Scientist: One leucine on our target, a NUDIX domain-containing protein from Kitasatospora purpeofusca, lies among side chains from two helices of the starting minibinder.

The target sequence is: MMDTLLANPPRRRSDHFALVRNAEGAVLAVATTYQNGLVLPGGSAEANELPHFAARRHVETVTGLALPLHRVAAIDYTDAQLFPERLTLVFDGGTATPDEEAMVELHLPPDDIKLLHWVGPRDIPILMHPDHARLVEQAINALDRQATLPLLLRGVPTS

The starting binder is: MTRKEIERKFKRLFRSYIKKKFSGSGGGDSEEKSELFRQFAIVLRVLDRRVKDDEKLEKALQIALEAVKEGADAEEILELILQ

Structure prediction before any mutation:
Amino acid sequence: MMDTLLANPPRRRSDHFALVRNAEGAVLAVATTYQNGLVLPGGSAEANELPHFAARRHVETVTGLALPLHRVAAIDYTDAQLFPERLTLVFDGGTATPDEEAMVELHLPPDDIKLLHWVGPRDIPILMHPDHARLVEQAINALDRQATLPLLLRGVPTS
Amino acid sequence: MTRKEIERKFKRLFRSYIKKKFSGSGGGDSEEKSELFRQFAIVLRVLDRRVKDDEKLEKALQIALEAVKEGADAEEILELILQ
Repeated sequence: MMDTLLANPPRRRSDHFALVRNAEGAVLAVATTYQNGLVLPGGSAEANELPHFAARRHVETVTGLALPLHRVAAIDYTDAQLFPERLTLVFDGGTATPDEEAMVELHLPPDDIKLLHWVGPRDIPILMHPDHARLVEQAINALDRQATLPLLLRGVPTS
Repeated sequence: MTRKEIERKFKRLFRSYIKKKFSGSGGGDSEEKSELFRQFAIVLRVLDRRVKDDEKLEKALQIALEAVKEGADAEEILELILQ
């Protein structure tokens, strides 16, 4: 029993996204072929890949931006329901310059990305996948108000 | 060709032009390259929004690409196409 736990510990999937805004406060989001609603750019880590390297790799592939992604803006836990449990990190991608916006506009994303879109603040709850809309709102609150970074459960702060 | 395929075609053509134009130059031309990206990105976004017919969009993007190569800025290109 104990050797089994040491040899085969519980595993959790992790996802790594970036919050990138423009000068107007719009959020960079993507439409995929496999999800409804817009989501942040990002993805899963490979074995032994540092979390911020996973974020950088996916963000560059999807958006064309090579961003440092050193600072975490949200940490979210999703319990197992229809899909396995996962831990989600949202990194601060900063504010895109006009040059970076142009790079995104002219980027050739992978085939499973339908489009990239700058989602205005009022459109976040309308256009984005609900889970990501909550993540975005919490990440913006943490970054702009310099609030303590609460653990989220499905995008809702724990008390 | 779908609208997505048309836009991808011209993004690819533009990037090929940039690669050729700045071939062998090193990093010293980064501001000029950035300006060309900004100009073409503006044009692409405006034309995508304003030109609803896919065949007309393809023709407009062909004109825009050639005008960018001749040094036109986004305002000049859009006036040429949308006047």

How do they meet?

Colleague: Every structure and outcome here is computed, with no binding measurements behind it. That leucine is L106, touched by the binder's K11 and F14 on helix 1 and F37, F40 and A41 on helix 2. The site runs from a helical stretch into a loop. Residues numbered 98 and above are the target's, while the binder ends at 83.

Scientist: Binder R8, on helix 1, touches L108 and hydrogen-bonds to the P109 backbone. On helix 2, F40 touches L106, and L44 grazes E105 and L106. What do R8E, F40L and L44Y do together?

Colleague: Predicted binding is weaker, and the mutant has no reliable placement. Losing the arginine's hydrogen bond may contribute, but the mutations can't be separated.

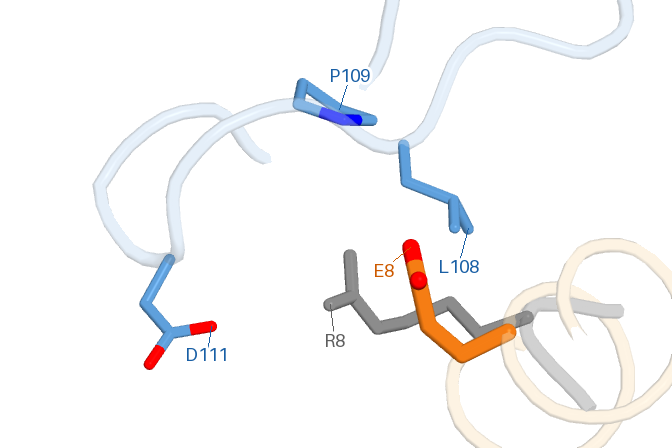
R8E is overlaid on the earlier pose, with the old side chain gray, the new one orange and target L108, P109 and D111 blue. The close-ups each come from a single predicted structure, whose polar contacts are dashed; the discussion ignores those that don't recur across predictions.

Scientist: R15, on helix 1, only brushes L106 and L108. What about R15K?

Colleague: It scores about level with the start, which remains the working design. Lysine touches L106 and hydrogen-bonds to its backbone, yet those contacts bring no evident gain.

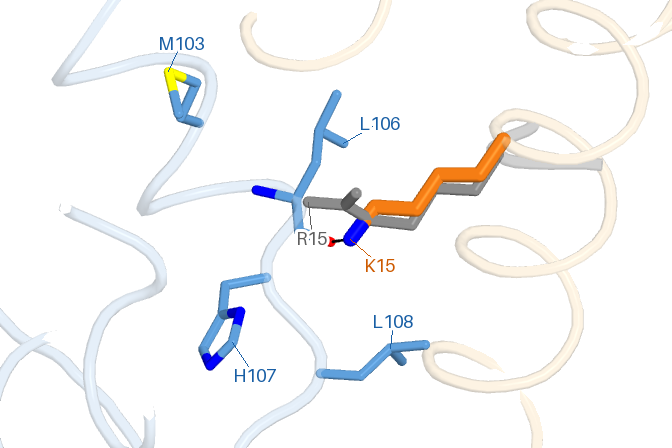
R15K is shown with target M103, L106, H107 and L108.

Scientist: And R15H, replacing that same arginine?

Colleague: The modelled interaction gets stronger, so it is kept. Histidine hydrogen-bonds to the L106 backbone and rests against L108. Binder R12 now reaches L108 and F37 reaches M103, though hydrogen bonds to I113, P109 and H107 disappear. Lysine also bonds to L106, so the ring's fit may make the difference.

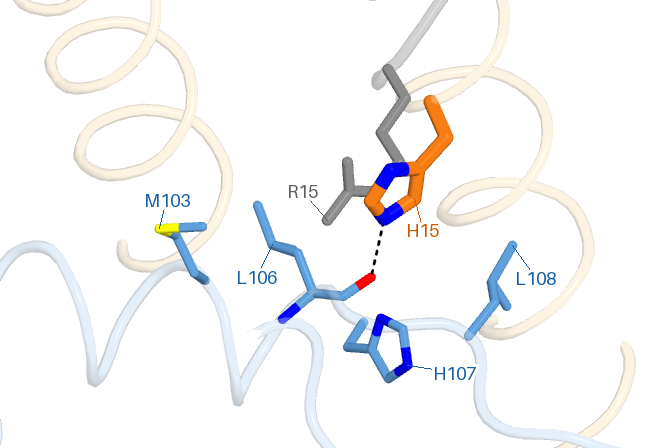
R15H is shown with target M103, L106, H107 and L108.

Scientist: R45, on helix 2, has no lasting target contact. What does R45K do?

Colleague: Predicted binding is essentially unchanged, and R45 stays. Lysine finds no steady partner either, which probably explains it.

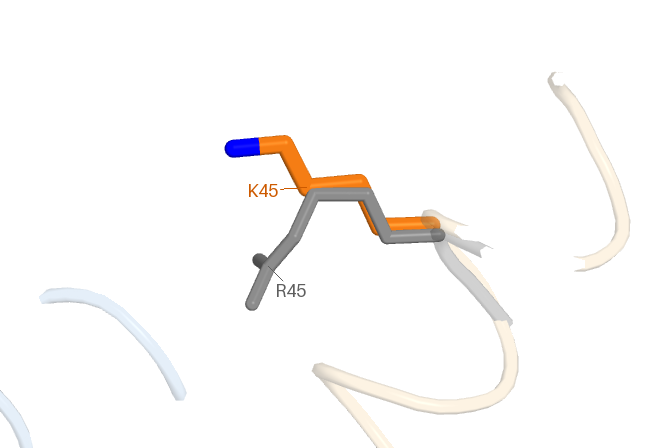
R45K is shown with no target residue near enough to draw.

Scientist: K11 lies against L106 and L108 and hydrogen-bonds to the E105 backbone. How does K11Y fare?

Colleague: Predicted affinity falls sharply, leaving no trustworthy pose. A rigid ring probably can't mimic a flexible chain that passes the leucines and offers an amine to the backbone.

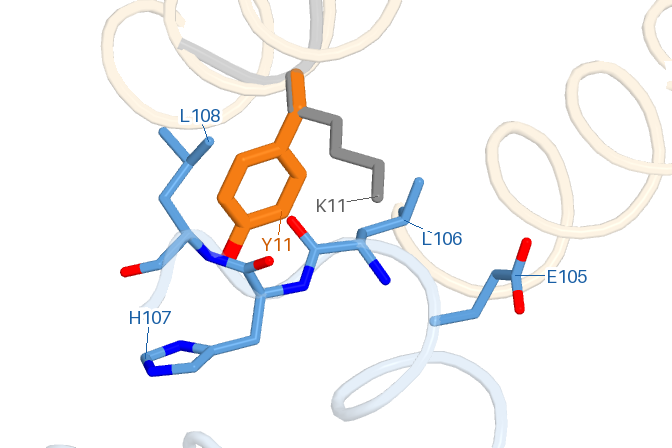
K11Y is overlaid on the earlier pose beside target E105, L106, H107 and L108.

Scientist: On helix 2, R38 forms a salt bridge with D99, F40 touches L106, and A41 nestles against A102, E105 and L106. What about R38G, F40Y and A41L?

Colleague: That mutant is a far poorer predicted binder, with no dependable placement. Glycine can't form the salt bridge and leucine may crowd the target helix, but no mutation is isolated.

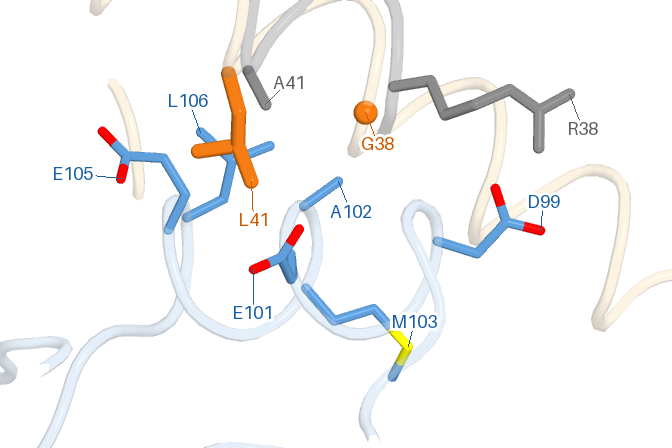
A41L and R38G are overlaid on the earlier pose near target D99, A102, E105 and L106.

Scientist: K4, on helix 1, hydrogen-bonds to the K114 backbone. Suppose K4R comes with R38M and A41G, at that same salt bridge and alanine?

Colleague: It scores far below the working design, and its pose is uncertain. Removing the charge facing D99 could matter, as could glycine's tendency to loosen a helix.

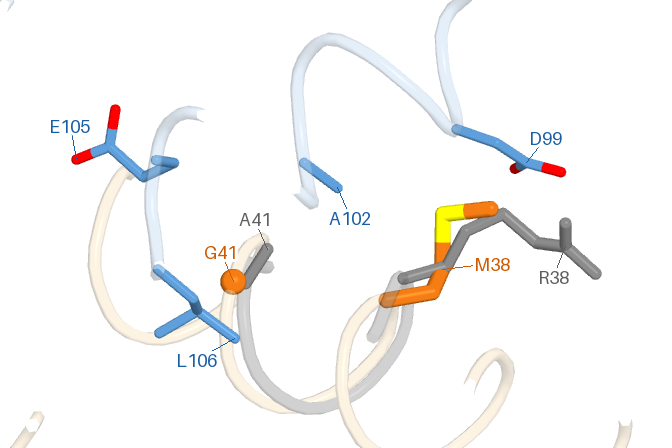
A41G and R38M are shown with target D99, A102, E105 and L106.

Scientist: F37 sits against A102, M103 and L106. What happens with F37W?

Colleague: The modelled interaction gets much weaker, with no convincing pose. Tryptophan is probably too bulky for this spot.

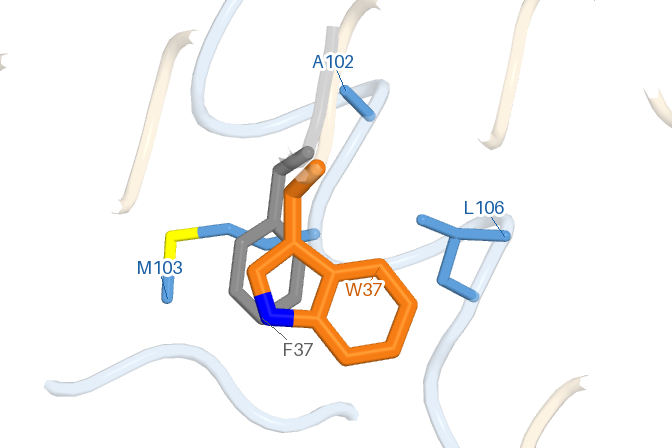
F37W is overlaid on the earlier pose beside target A102, M103 and L106.

Scientist: And F37Y, on the same patch?

Colleague: Predicted affinity falls. Tyrosine keeps M103 and L106 but loses A102, and its hydroxyl may be poorly accommodated among nonpolar neighbours.

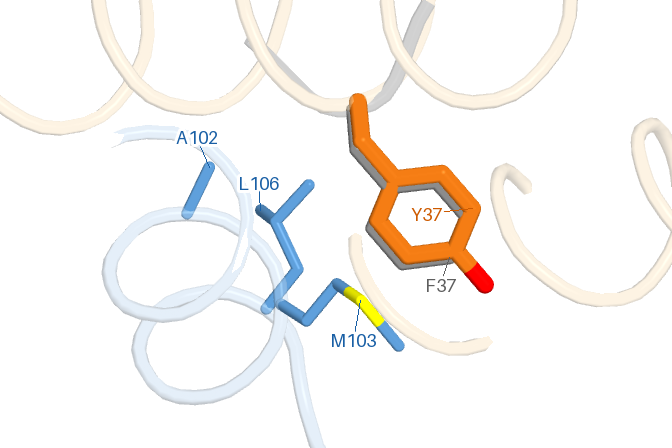
F37Y is shown with target A102, M103 and L106.

Scientist: What about F37M there?

Colleague: It is a better predicted binder and becomes the working design. Methionine also keeps M103 and L106 without A102, so losing A102 alone doesn't explain tyrosine's result. K4 gains hydrogen bonds to the D111 and I113 backbones, and R8 regains P109, while H15 leaves L108. A flexible nonpolar chain may let both helices settle better.

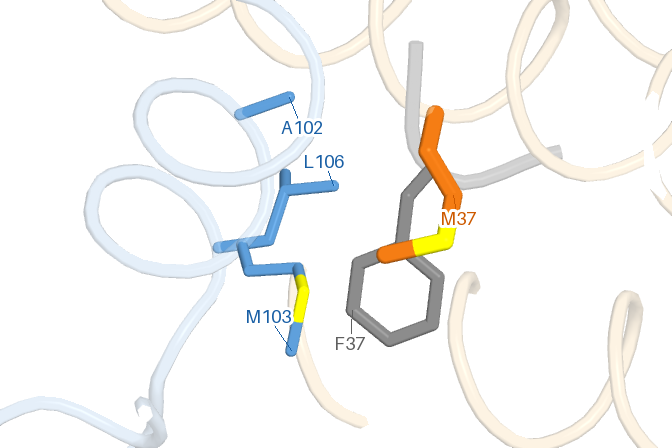
F37M is shown with target A102, M103 and L106.

Scientist: R8 now holds L108 and P109, H15 touches and hydrogen-bonds to L106, and M37 meets M103 and L106. What do R8K, H15N and M37R do?

Colleague: Predicted binding is weaker. R37 keeps methionine's contacts and adds a salt bridge to D99, but K8 loses the P109 bond and N15 retains only its hydrogen bond. K4 and K11 also lose bonds to the loop. Together, those losses may outweigh the new bridge.

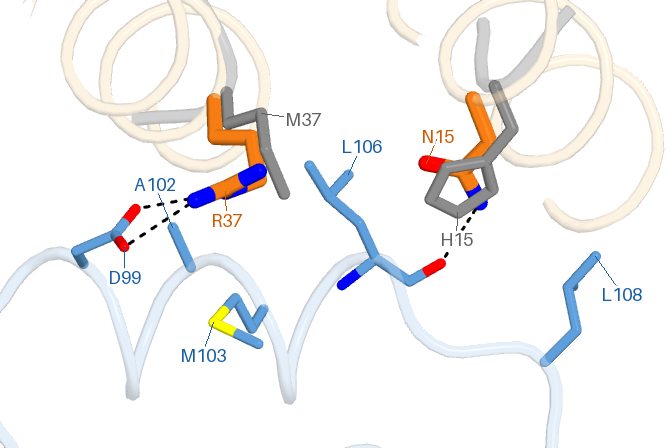
M37R and H15N are shown with target D99, M103, L106 and L108.

Scientist: D48, on helix 2, has no stable partner on the target. How about D48K?

Colleague: Predicted affinity rises, and the mutation carries forward. Lysine forms a salt bridge with E105, and R45 now touches that glutamate too. Swapping a negative charge for a positive one likely helps, even though binder E7 ends up near E105 and K4 loses D111.

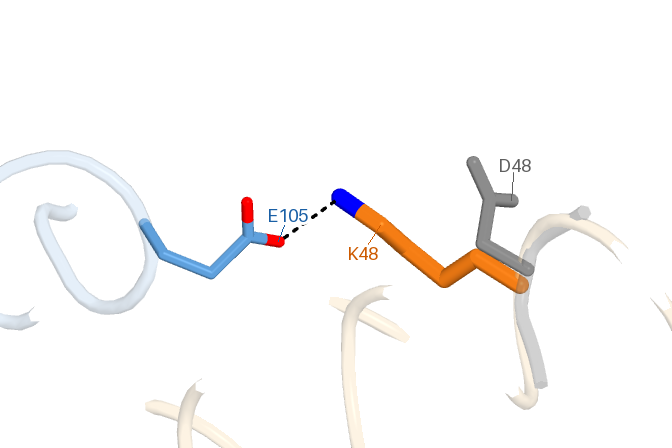
D48K is shown with target E105.

Scientist: K11 now hydrogen-bonds to the E105 and H107 backbones while touching L106 and L108. What does K11I do?

Colleague: The mutant scores far below the working design. Isoleucine still touches both leucines, but the hydrogen bonds vanish, the binder shifts, and R8 loses L108 and P109. As with tyrosine, this suggests that nonpolar contact can't replace lysine's reach and amine.

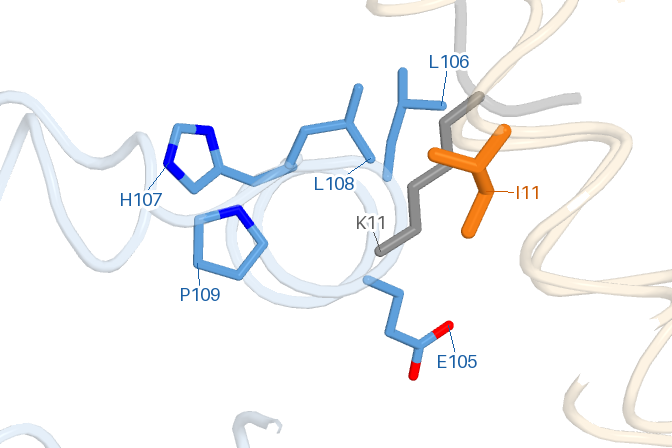
K11I is shown with target E105, L106, H107, L108 and P109.

Scientist: E7, on helix 1, is near the like-charged E105. On helix 2, Q39 has no steady contact and R45 touches E105. What about E7Q, Q39D and R45K?

Colleague: The modelled interaction gets stronger, and all three are kept. Q7 and D39 make no lasting contact, while K45 touches E105. Relief of repulsion at position 7 is plausible but unproven. R45K alone is neutral in an earlier design, though there it doesn't reach E105.

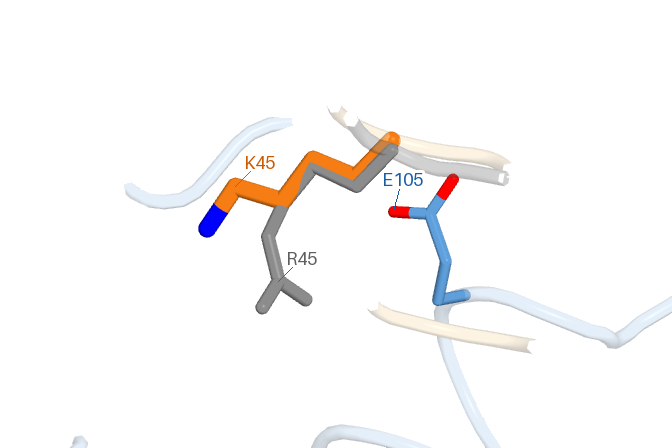
R45K is shown with target E105.

Scientist: With K45 resting on E105, how does K45Y fare?

Colleague: Predicted binding is much weaker. Tyrosine touches both E105 and A102, and H15 moves its packing from L106 to L108. The added contact probably can't repay losing a positive charge beside glutamate.

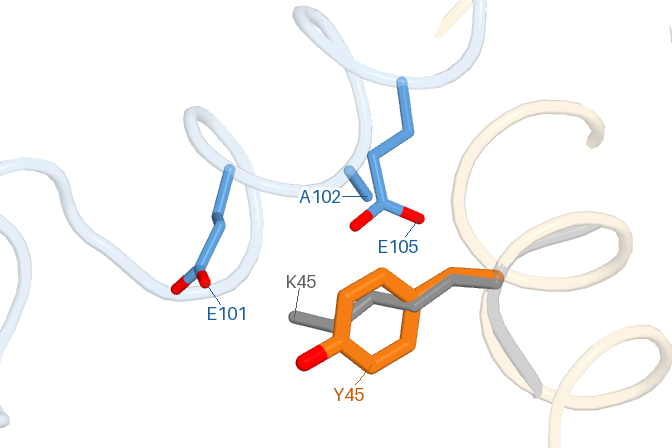
K45Y is shown near target E101, A102 and E105, with the old binder overlaid on the new pose.

Scientist: And K45L, replacing the same lysine?

Colleague: Predicted affinity falls steeply. Leucine still touches E105, R8 gains a salt bridge to D111, and H15 reaches L108. The contacts alone don't explain the drop, but both uncharged replacements point to charge mattering here.

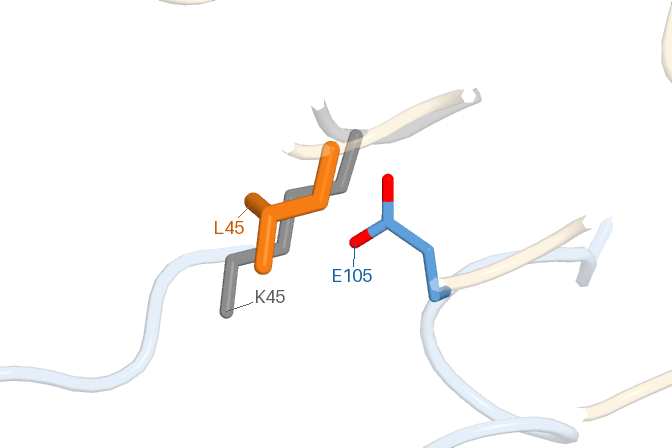
K45L is shown with target E105.

Scientist: Where does that leave the design?

Colleague: The best overall carries E7Q, R15H, F37M, Q39D, R45K and D48K. It scores far above the start, with a confidently predicted interface.

Its sequence is: MTRKEIQRKFKRLFHSYIKKKFSGSGGGDSEEKSELMRDFAIVLKVLKRRVKDDEKLEKALQIALEAVKEGADAEEILELILQ

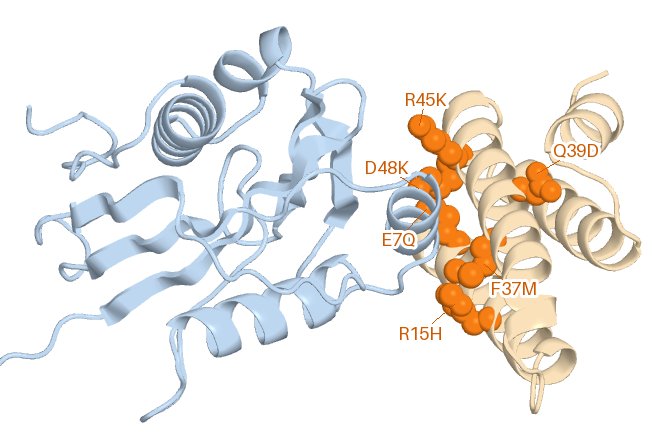
The final complex shows the target in pale blue and the binder in pale orange, with changed side chains as orange spheres.

Scientist: What does this target want from a binder?

Colleague: The predictions favor surrounding target L106 with the binder's F14, F40, M37 and A41. Position 37 does best with flexible, nonpolar methionine and poorly with tyrosine or tryptophan. Small alanine seems to suit 41, though its replacements come only in combined mutants.

Along helix 1, they favor hydrogen-bond donors that reach the target backbone: K4 to D111 and I113, R8 to P109, K11 to H107 and H15 to L106, with R8, K11 and R12 covering L108. Along helix 2, they favor positive charges facing acids, with R38 at D99 and K45 and K48 at E105.

They argue against trading the lysines at 11 or 45 for aromatic or branched nonpolar side chains, and more tentatively against acids near E105 or glycines in helix 2.